Mutating a minibinder against a Schistosoma protein

The target is putative cytochrome C oxidase polypeptide VIb from Schistosoma.

Target sequence: MISYDEFKDNCRESLETGDFEWMKIVPYDSRFPNTNQTPKCVQNFVDFQRCKRIYGEEYKACNYFMRTAQLLCPSSWIEKWEREVENNVLPYKI

Starting minibinder sequence: SMYEIVELALEALDIIKELEEADGEESEELAEELFEILEELDDRGQYVKVFNIMQLLGQAGLGYVMEYIAKKSDDMKFYYDEVMEYQQ

Folding the sequences together gives this model.
């Protein structure tokens, strides 16, 4: 997991360069090196989308699912799936 | 913007350092300022950053600050619980 100095140095570098990619990687670090969380990751992303469909985009309680998904899923998967939702091509039933 | 988000994170990190040297009323004021930053980051959908800042509080031995923040809302309680499980 990220240290204070590492986090601070990365923040300073991002302000200088405009590169924020390091900020998206943390949930997939060594915290869970031997555990496959993919089913829980996908389930939470899908449940977020279903929750918003049922209760509306402004219903903040749905954010619980996205908080969990962001902590379990690689950020690239979240970005891809968000694009797929927007384009109506997500392979999971919502 | 991502620049504003990074500036909020840097401010939170500075508050952590101030908390390491603070006591009494100053600690409570700094904890409240930190809570407001975390709520703003959470409102902006920056959940991993909130988690990381809460985790850094634990690393710094500032568990009482984490507990203060966790009592402020169920959303902050979520992060407290996740950090406690991660640090297991």
């Amino acid at each position: 997991m990220i240290s204070y100095d590492e986090f601070k140095d990365n923040c300073r570098e991002s302000l200088e360069t405009g590169d924020f990619e390091w900020m998206k990687i943390v949930p997939y670090d060594s915290r869970f090196p031997n555990t496959n969380q993919t089913p829980k990751c996908v389930q939470n992303f899908v449940d977020f989308q279903r929750c918003k469909r049922i209760y509306g985009e402004e219903y903040k309680a749905c954010n619980y699912f996205m908080r969990t998904a962001q902590l379990l899923c690689p950020s690239s998967w979240i970005e891809k799936w968000e694009r797929e939702v927007e384009n109506n091509v997500l392979p999971y039933k919502i | 913007s991502m620049y504003e988000i990074v500036e909020l994170a840097l401010e939170a990190l500075d508050i952590i350092k101030e908390l390491e040297e603070a006591d009494g009323e100053e600690s409570e004021e700094l904890a409240e300022e930190l809570f407001e930053i975390l709520e703003e980051l959470d409102d902006r959908g920056q959940y991993v950053k909130v988690f990381n800042i809460m985790q850094l509080l634990g690393q710094a031995g500032l568990g009482y600050v984490m507990e203060y923040i966790a009592k402020k809302s169920d959303d902050m309680k979520f992060y407290y619980d996740e950090v406690m499980e991660y640090q297991q």

All structures here are modelled, and all outcomes are predicted from them rather than measured.

What happens when the starting binder receives D42S+F78L? The candidate underperforms badly in silico. In the baseline, binder D42 on helix 2 forms a salt bridge with target R67, while F78 on helix 5 lies against target Y64, R67 and L71. Removing both the charge and the ring plausibly weakens this patch, but the candidate has no reliable pose, and neither mutation is tested alone.

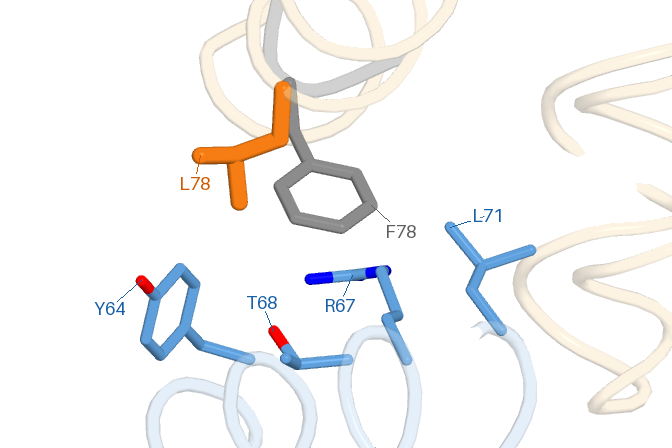
Binder F78L, overlaid on the earlier pose near target Y64, R67, T68 and L71, with the old side chain gray, the new one orange and target residues blue. In every panel, a dashed line is a polar contact in that particular model; the text follows the consensus of the predictions, so the two can differ.

How does L13F+Y47F fare? It also falls far below the baseline. Binder L13 on helix 1 nestles among target Y4, F7 and K8, and Y47 on helix 3 meets target M66, R67 and Q70. One mutation adds bulk and the other removes a hydroxyl. With the new placement uncertain, either could be responsible.

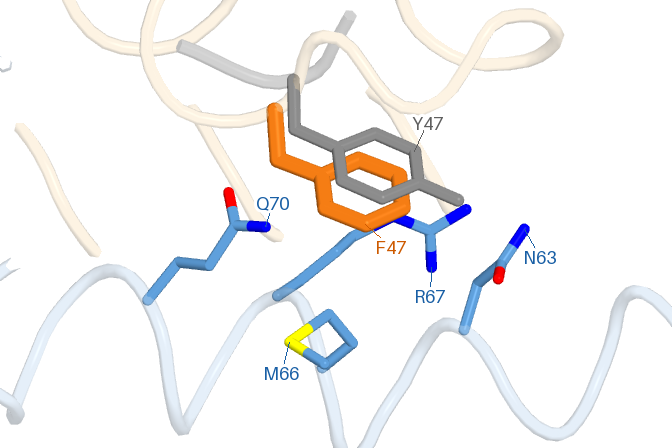
Binder Y47F beside target N63, M66, R67 and Q70.

Does reversing a charge with E7R matter? The candidate performs about level with the baseline and is not kept. On helix 1, either side chain touches target L15, a nonpolar neighbor that probably cares little about the sign of the charge.

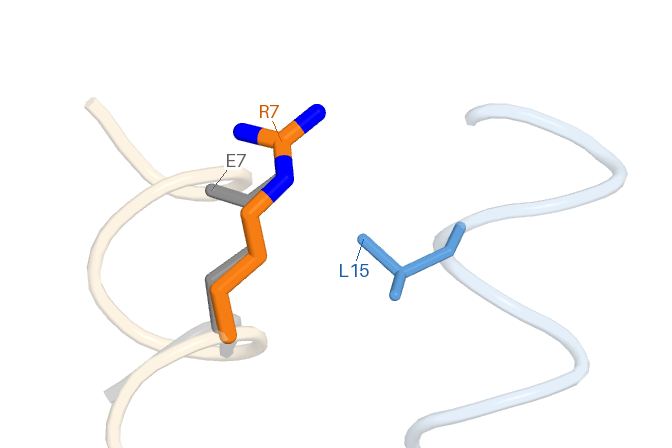
Binder E7R next to target L15.

What about Q46E+K49Q? This pair outperforms in silico and becomes the baseline. On helix 3, binder Q49 keeps lysine's contact with target M23 and adds a hydrogen bond to its backbone, a natural role for an amide. Loop position 46, previously without a steady partner, only grazes M23. Elsewhere, binder I16 reaches target Y4, F51 meets target P27, and Q59 hydrogen-bonds to the backbone of target I2. The Q49 bond is an appealing explanation, but the credit belongs to the pair.

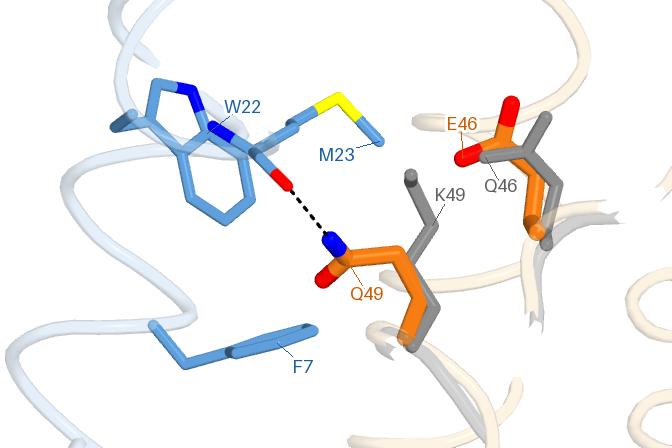
Binder Q46E+K49Q with target F7, W22 and M23.

What does N52T do to this baseline? It makes little difference in silico, so asparagine stays. The shorter threonine on helix 3 retains target F7 but lets go of target I2, and binder Q55 loses a hydrogen bond to the I2 backbone. Those particular I2 contacts appear dispensable.

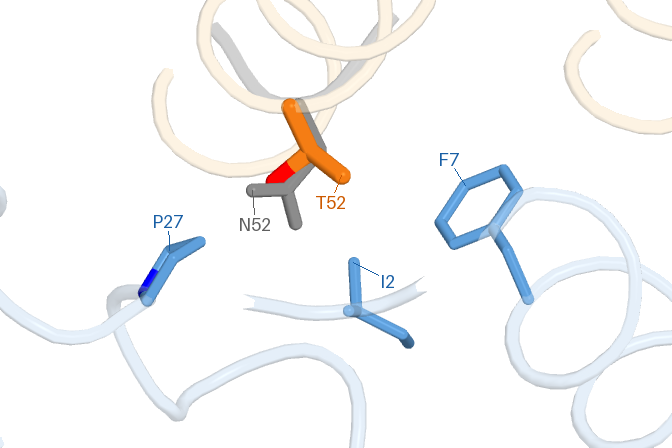
Binder N52T among target I2, F7 and P27.

How does the binder respond to D14V? It underperforms by a wide margin in silico. Binder D14 on helix 1 makes a salt bridge with target K8, which uncharged valine cannot replace. No dependable pose emerges, but this single mutation suggests that the charge pairing matters.

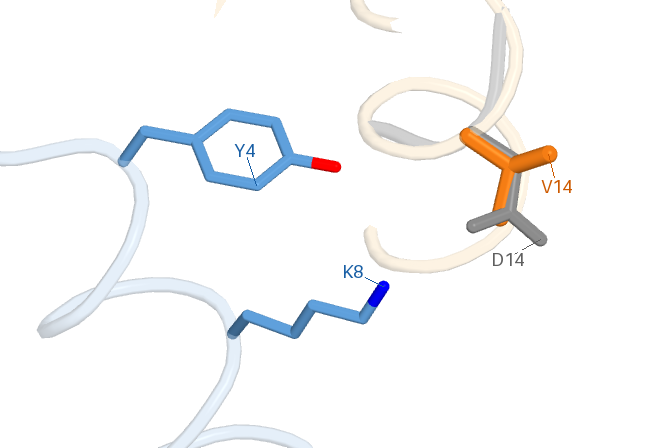
Binder D14V, overlaid on the earlier pose, near target Y4 and K8.

What follows from L10I+L13V? The candidate heavily underperforms the baseline. On helix 1, binder I10 keeps target C11 and adds L15, while V13 still touches target Y4, F7 and K8 but loses the backbone hydrogen bond to Y4. Binder Y47 shifts from target M66 toward N63 and Y64, and the bridge from binder D42 to target R67 disappears. Both new side chains branch close to the backbone, which suits helices less well than leucine and may disturb the fit.

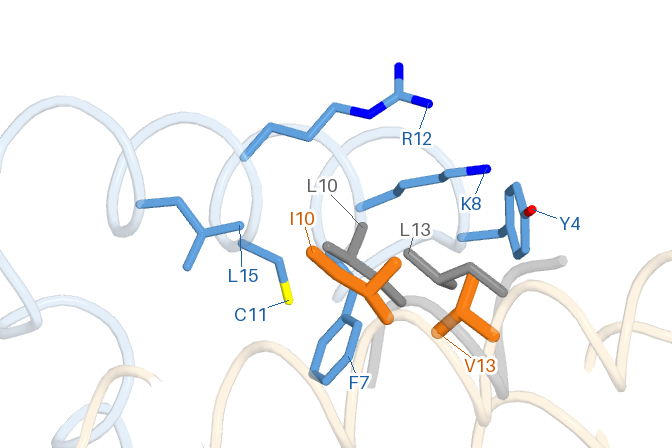
Binder L10I+L13V facing target Y4, F7, K8, C11 and L15.

And L13D+E85D? The result is again far below the baseline in silico. Aspartate brings a charge to where binder L13 meets the target's Y4 and F7 rings, whereas E85 on helix 5 only brushes target R31. Position 13 is thus the likelier cause, though there is no trustworthy pose to inspect.

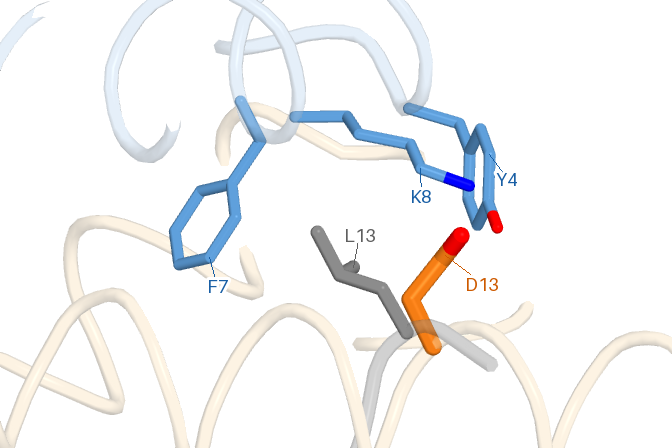
Binder L13D, overlaid on the earlier pose, by target Y4, F7 and K8.

What comes of trimming a ring with Y86A? The candidate outperforms in silico, and the mutation joins the baseline. Binder Y86 on helix 5 touches target M1, P27 and R31 and hydrogen-bonds to S30. Alanine instead rests against target D29 and uses its own backbone to hydrogen-bond with S30. The small side chain seems to let the helix approach this target loop. Binder V48 also gains target P27 and E85 settles against target R31, although binder E82 now sits near the like charge of D29.

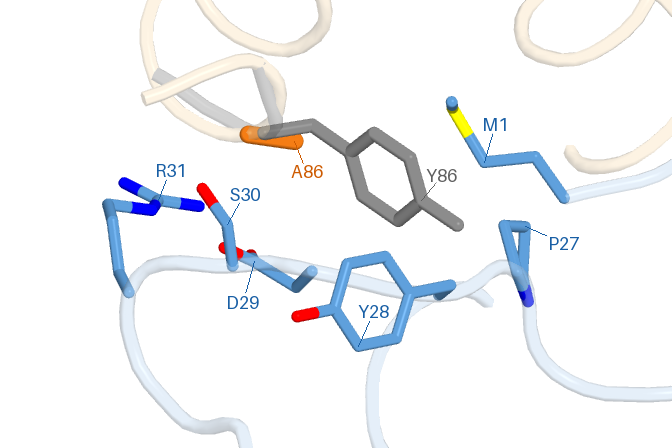
Binder Y86A with target M1 and the stretch from P27 to R31.

Where does L13W+D75V land? It underperforms severely in silico. Binder W13 hydrogen-bonds to the backbone of target Y4 and still touches F7 and K8, but neighboring binder D14 loses its bridge to K8. On helix 5, V75 gives up aspartate's packing and salt bridge with target R67. These losses probably outweigh new contacts such as binder E20 with target Y4.

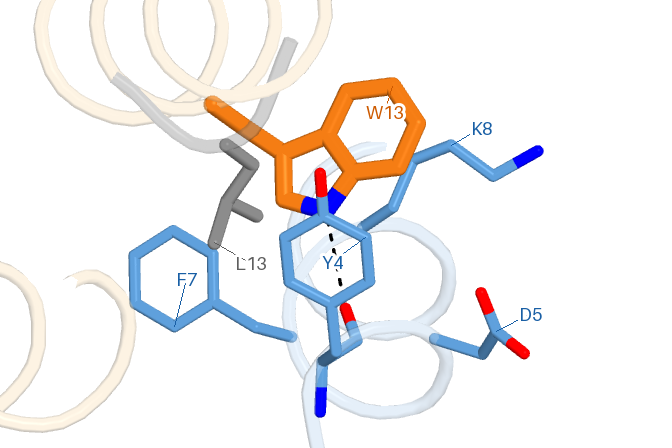
Binder L13W beside target Y4, D5, F7 and K8.

What is the effect of L13Y+Q49Y? This candidate trails the baseline by a long way. Tyrosine may crowd the site of binder L13 beside target Y4 and F7, and at binder position 49 it replaces the amide that bonds to target M23. The pose is too uncertain to tell these effects apart.

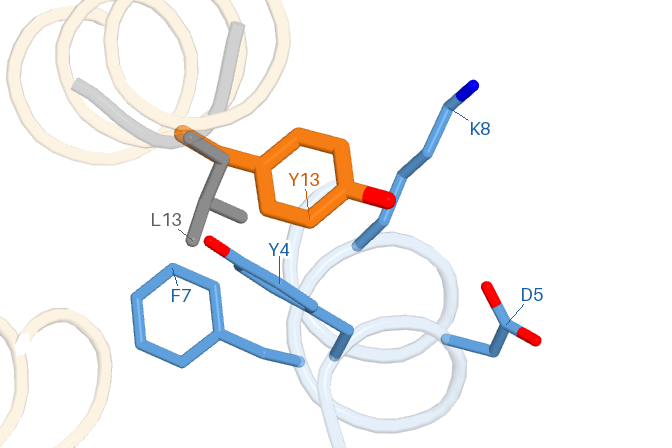
Binder L13Y with target Y4, D5, F7 and K8.

How does N52E compare? It underperforms in silico. Binder E52 keeps target I2 but loses F7, the reverse of the tolerated threonine, and binder I5 parts from target M23. Taken together, the two mutations suggest that position 52 is best left uncharged and in touch with the F7 ring.

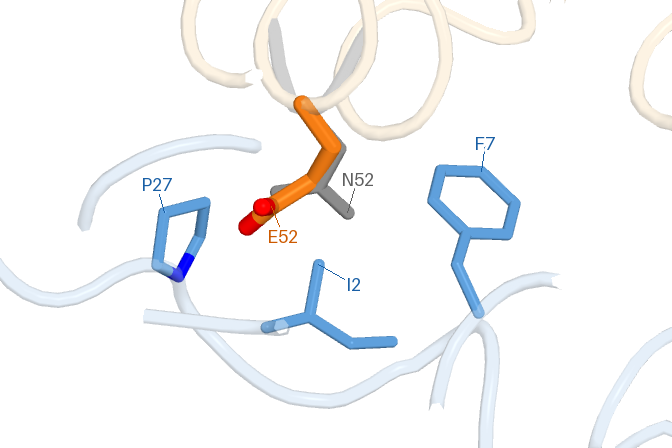
Binder N52E among target I2, F7 and P27.

What does D74I bring? The candidate underperforms the baseline. Binder D74 on helix 5 has no consistent partner, while isoleucine lies against target Y59 and makes a backbone hydrogen bond to it. However, binder I5 and V6 lose target M23, and D42 loses its bridge to target R67. The new contacts apparently come at the cost of more useful ones.

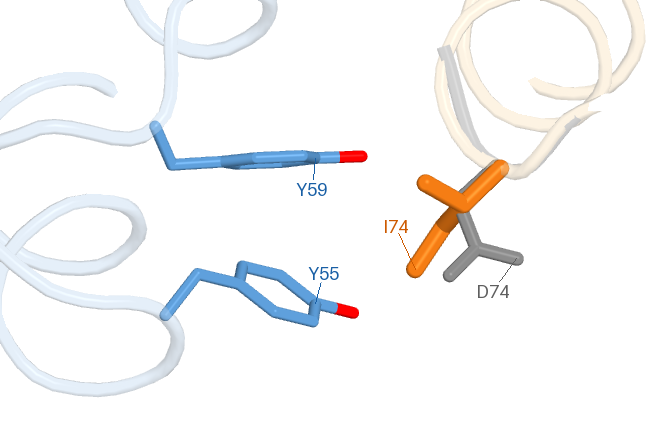
Binder D74I near target Y55 and Y59, with the old binder overlaid on the new pose.

How about Y79Q? It too underperforms in silico. Binder Y79 on helix 5 both touches and hydrogen-bonds to target R67, whereas glutamine contacts target Y64. Binder D43 gains a salt bridge to target K60, but D42 loses its own to R67, and Y47 leaves target M66 and Q70. The tyrosine may help hold the binder in register around R67.

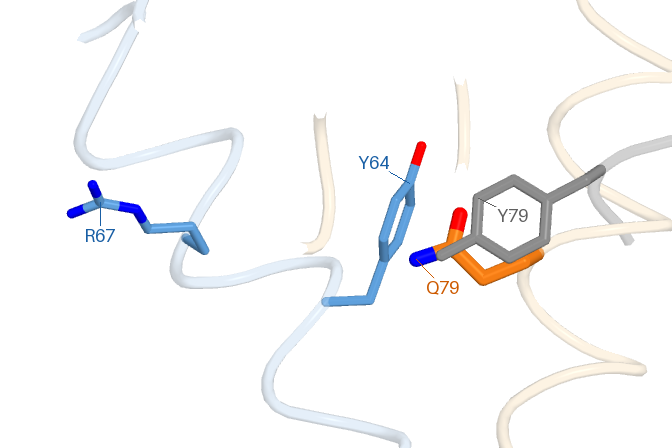
Binder Y79Q beside target Y64 and R67.

What happens with E7Q+Y47E? The pair underperforms the baseline. Binder Q7 keeps only a faint contact with target L15, and position 47 trades target M66, R67 and Q70 for N63 and Y64. Again binder D43 pairs with target K60 while D42 loses target R67.

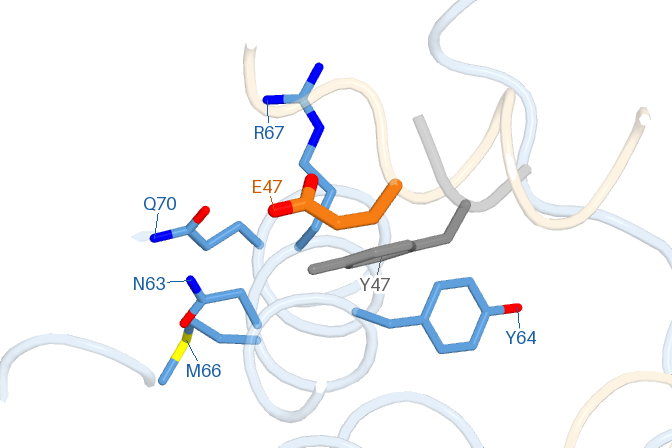
Binder Y47E with target N63, Y64, M66, R67 and Q70.

And Y47E on its own? It likewise underperforms in silico, so E7Q is not needed for the decline. Binder E47 now forms a salt bridge with target R67, yet the same shift occurs and binder D42 again loses its bridge. An added charge pair seems a poor substitute for the ring's broad packing.

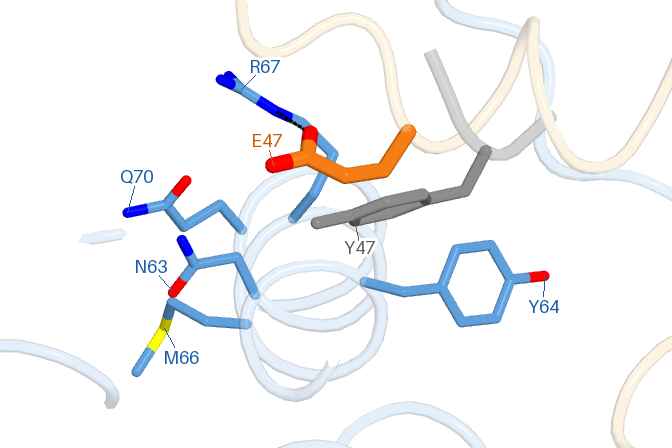
Binder Y47E alongside target N63, Y64, M66, R67 and Q70.

What does adding a hydroxyl with F78Y do? The candidate outperforms the baseline in silico and is kept. Binder Y78 preserves the ring's contacts with target Y64, R67 and L71 and adds hydrogen bonds to the side chain and backbone of target T68. The gain probably comes from finding a polar partner without sacrificing packing.

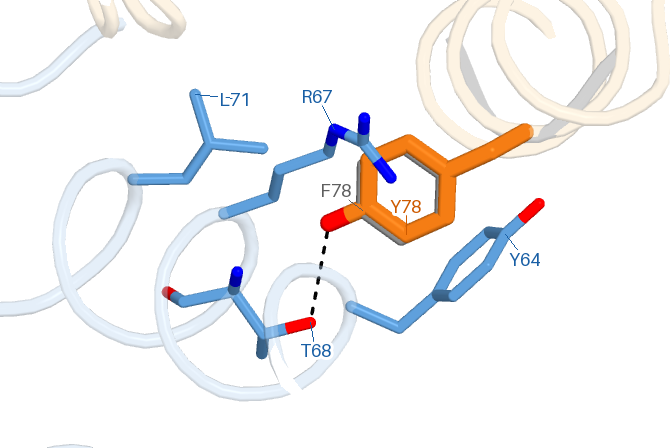
Binder F78Y against target Y64, R67, T68 and L71.

The best design overall carries Q46E+K49Q+F78Y+Y86A. It far outperforms the starting binder in silico, and its interface is predicted with confidence.

Final sequence: SMYEIVELALEALDIIKELEEADGEESEELAEELFEILEELDDRGEYVQVFNIMQLLGQAGLGYVMEYIAKKSDDMKYYYDEVMEAQQ

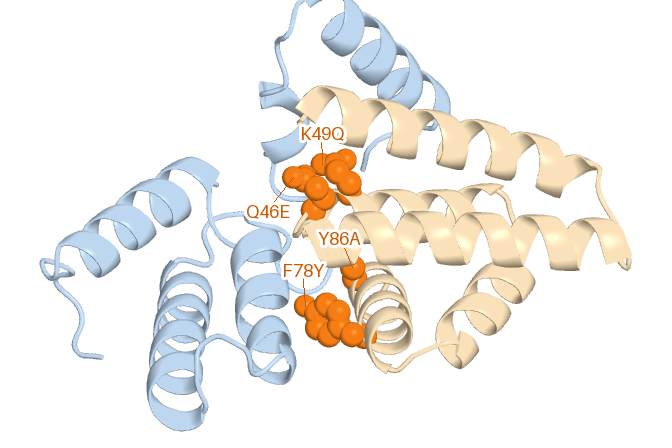
The final complex, with the target pale blue, the binder pale orange and side chains that differ from the start as orange spheres.

The predictions favor a binder whose helix 1 lays M2, Y3, V6 and L10 across target C11, L15, F20 and M23, with an acidic D14 facing target K8. Leucine is the safest choice at binder position 13, against target Y4 and F7. Every candidate with a smaller, charged or aromatic replacement does far worse, although each also carries a second mutation. On helix 3, the predictions favor an uncharged residue at 52 touching target F7, and an amide at 49, introduced together with E46, bonding to the backbone of target M23.

Around target R67, the favored binder keeps the acids D42 and D75 and the rings Y47 and Y79, with Y78 reaching target T68. A small residue at binder position 86 suits the target loop at S30. The changes to avoid are those that strip charged partners from target K8 or R67, swap the binder's rings at 47 or 79 for flexible polar side chains, or gain contacts near target Y59 and K60 at the expense of the network around R67.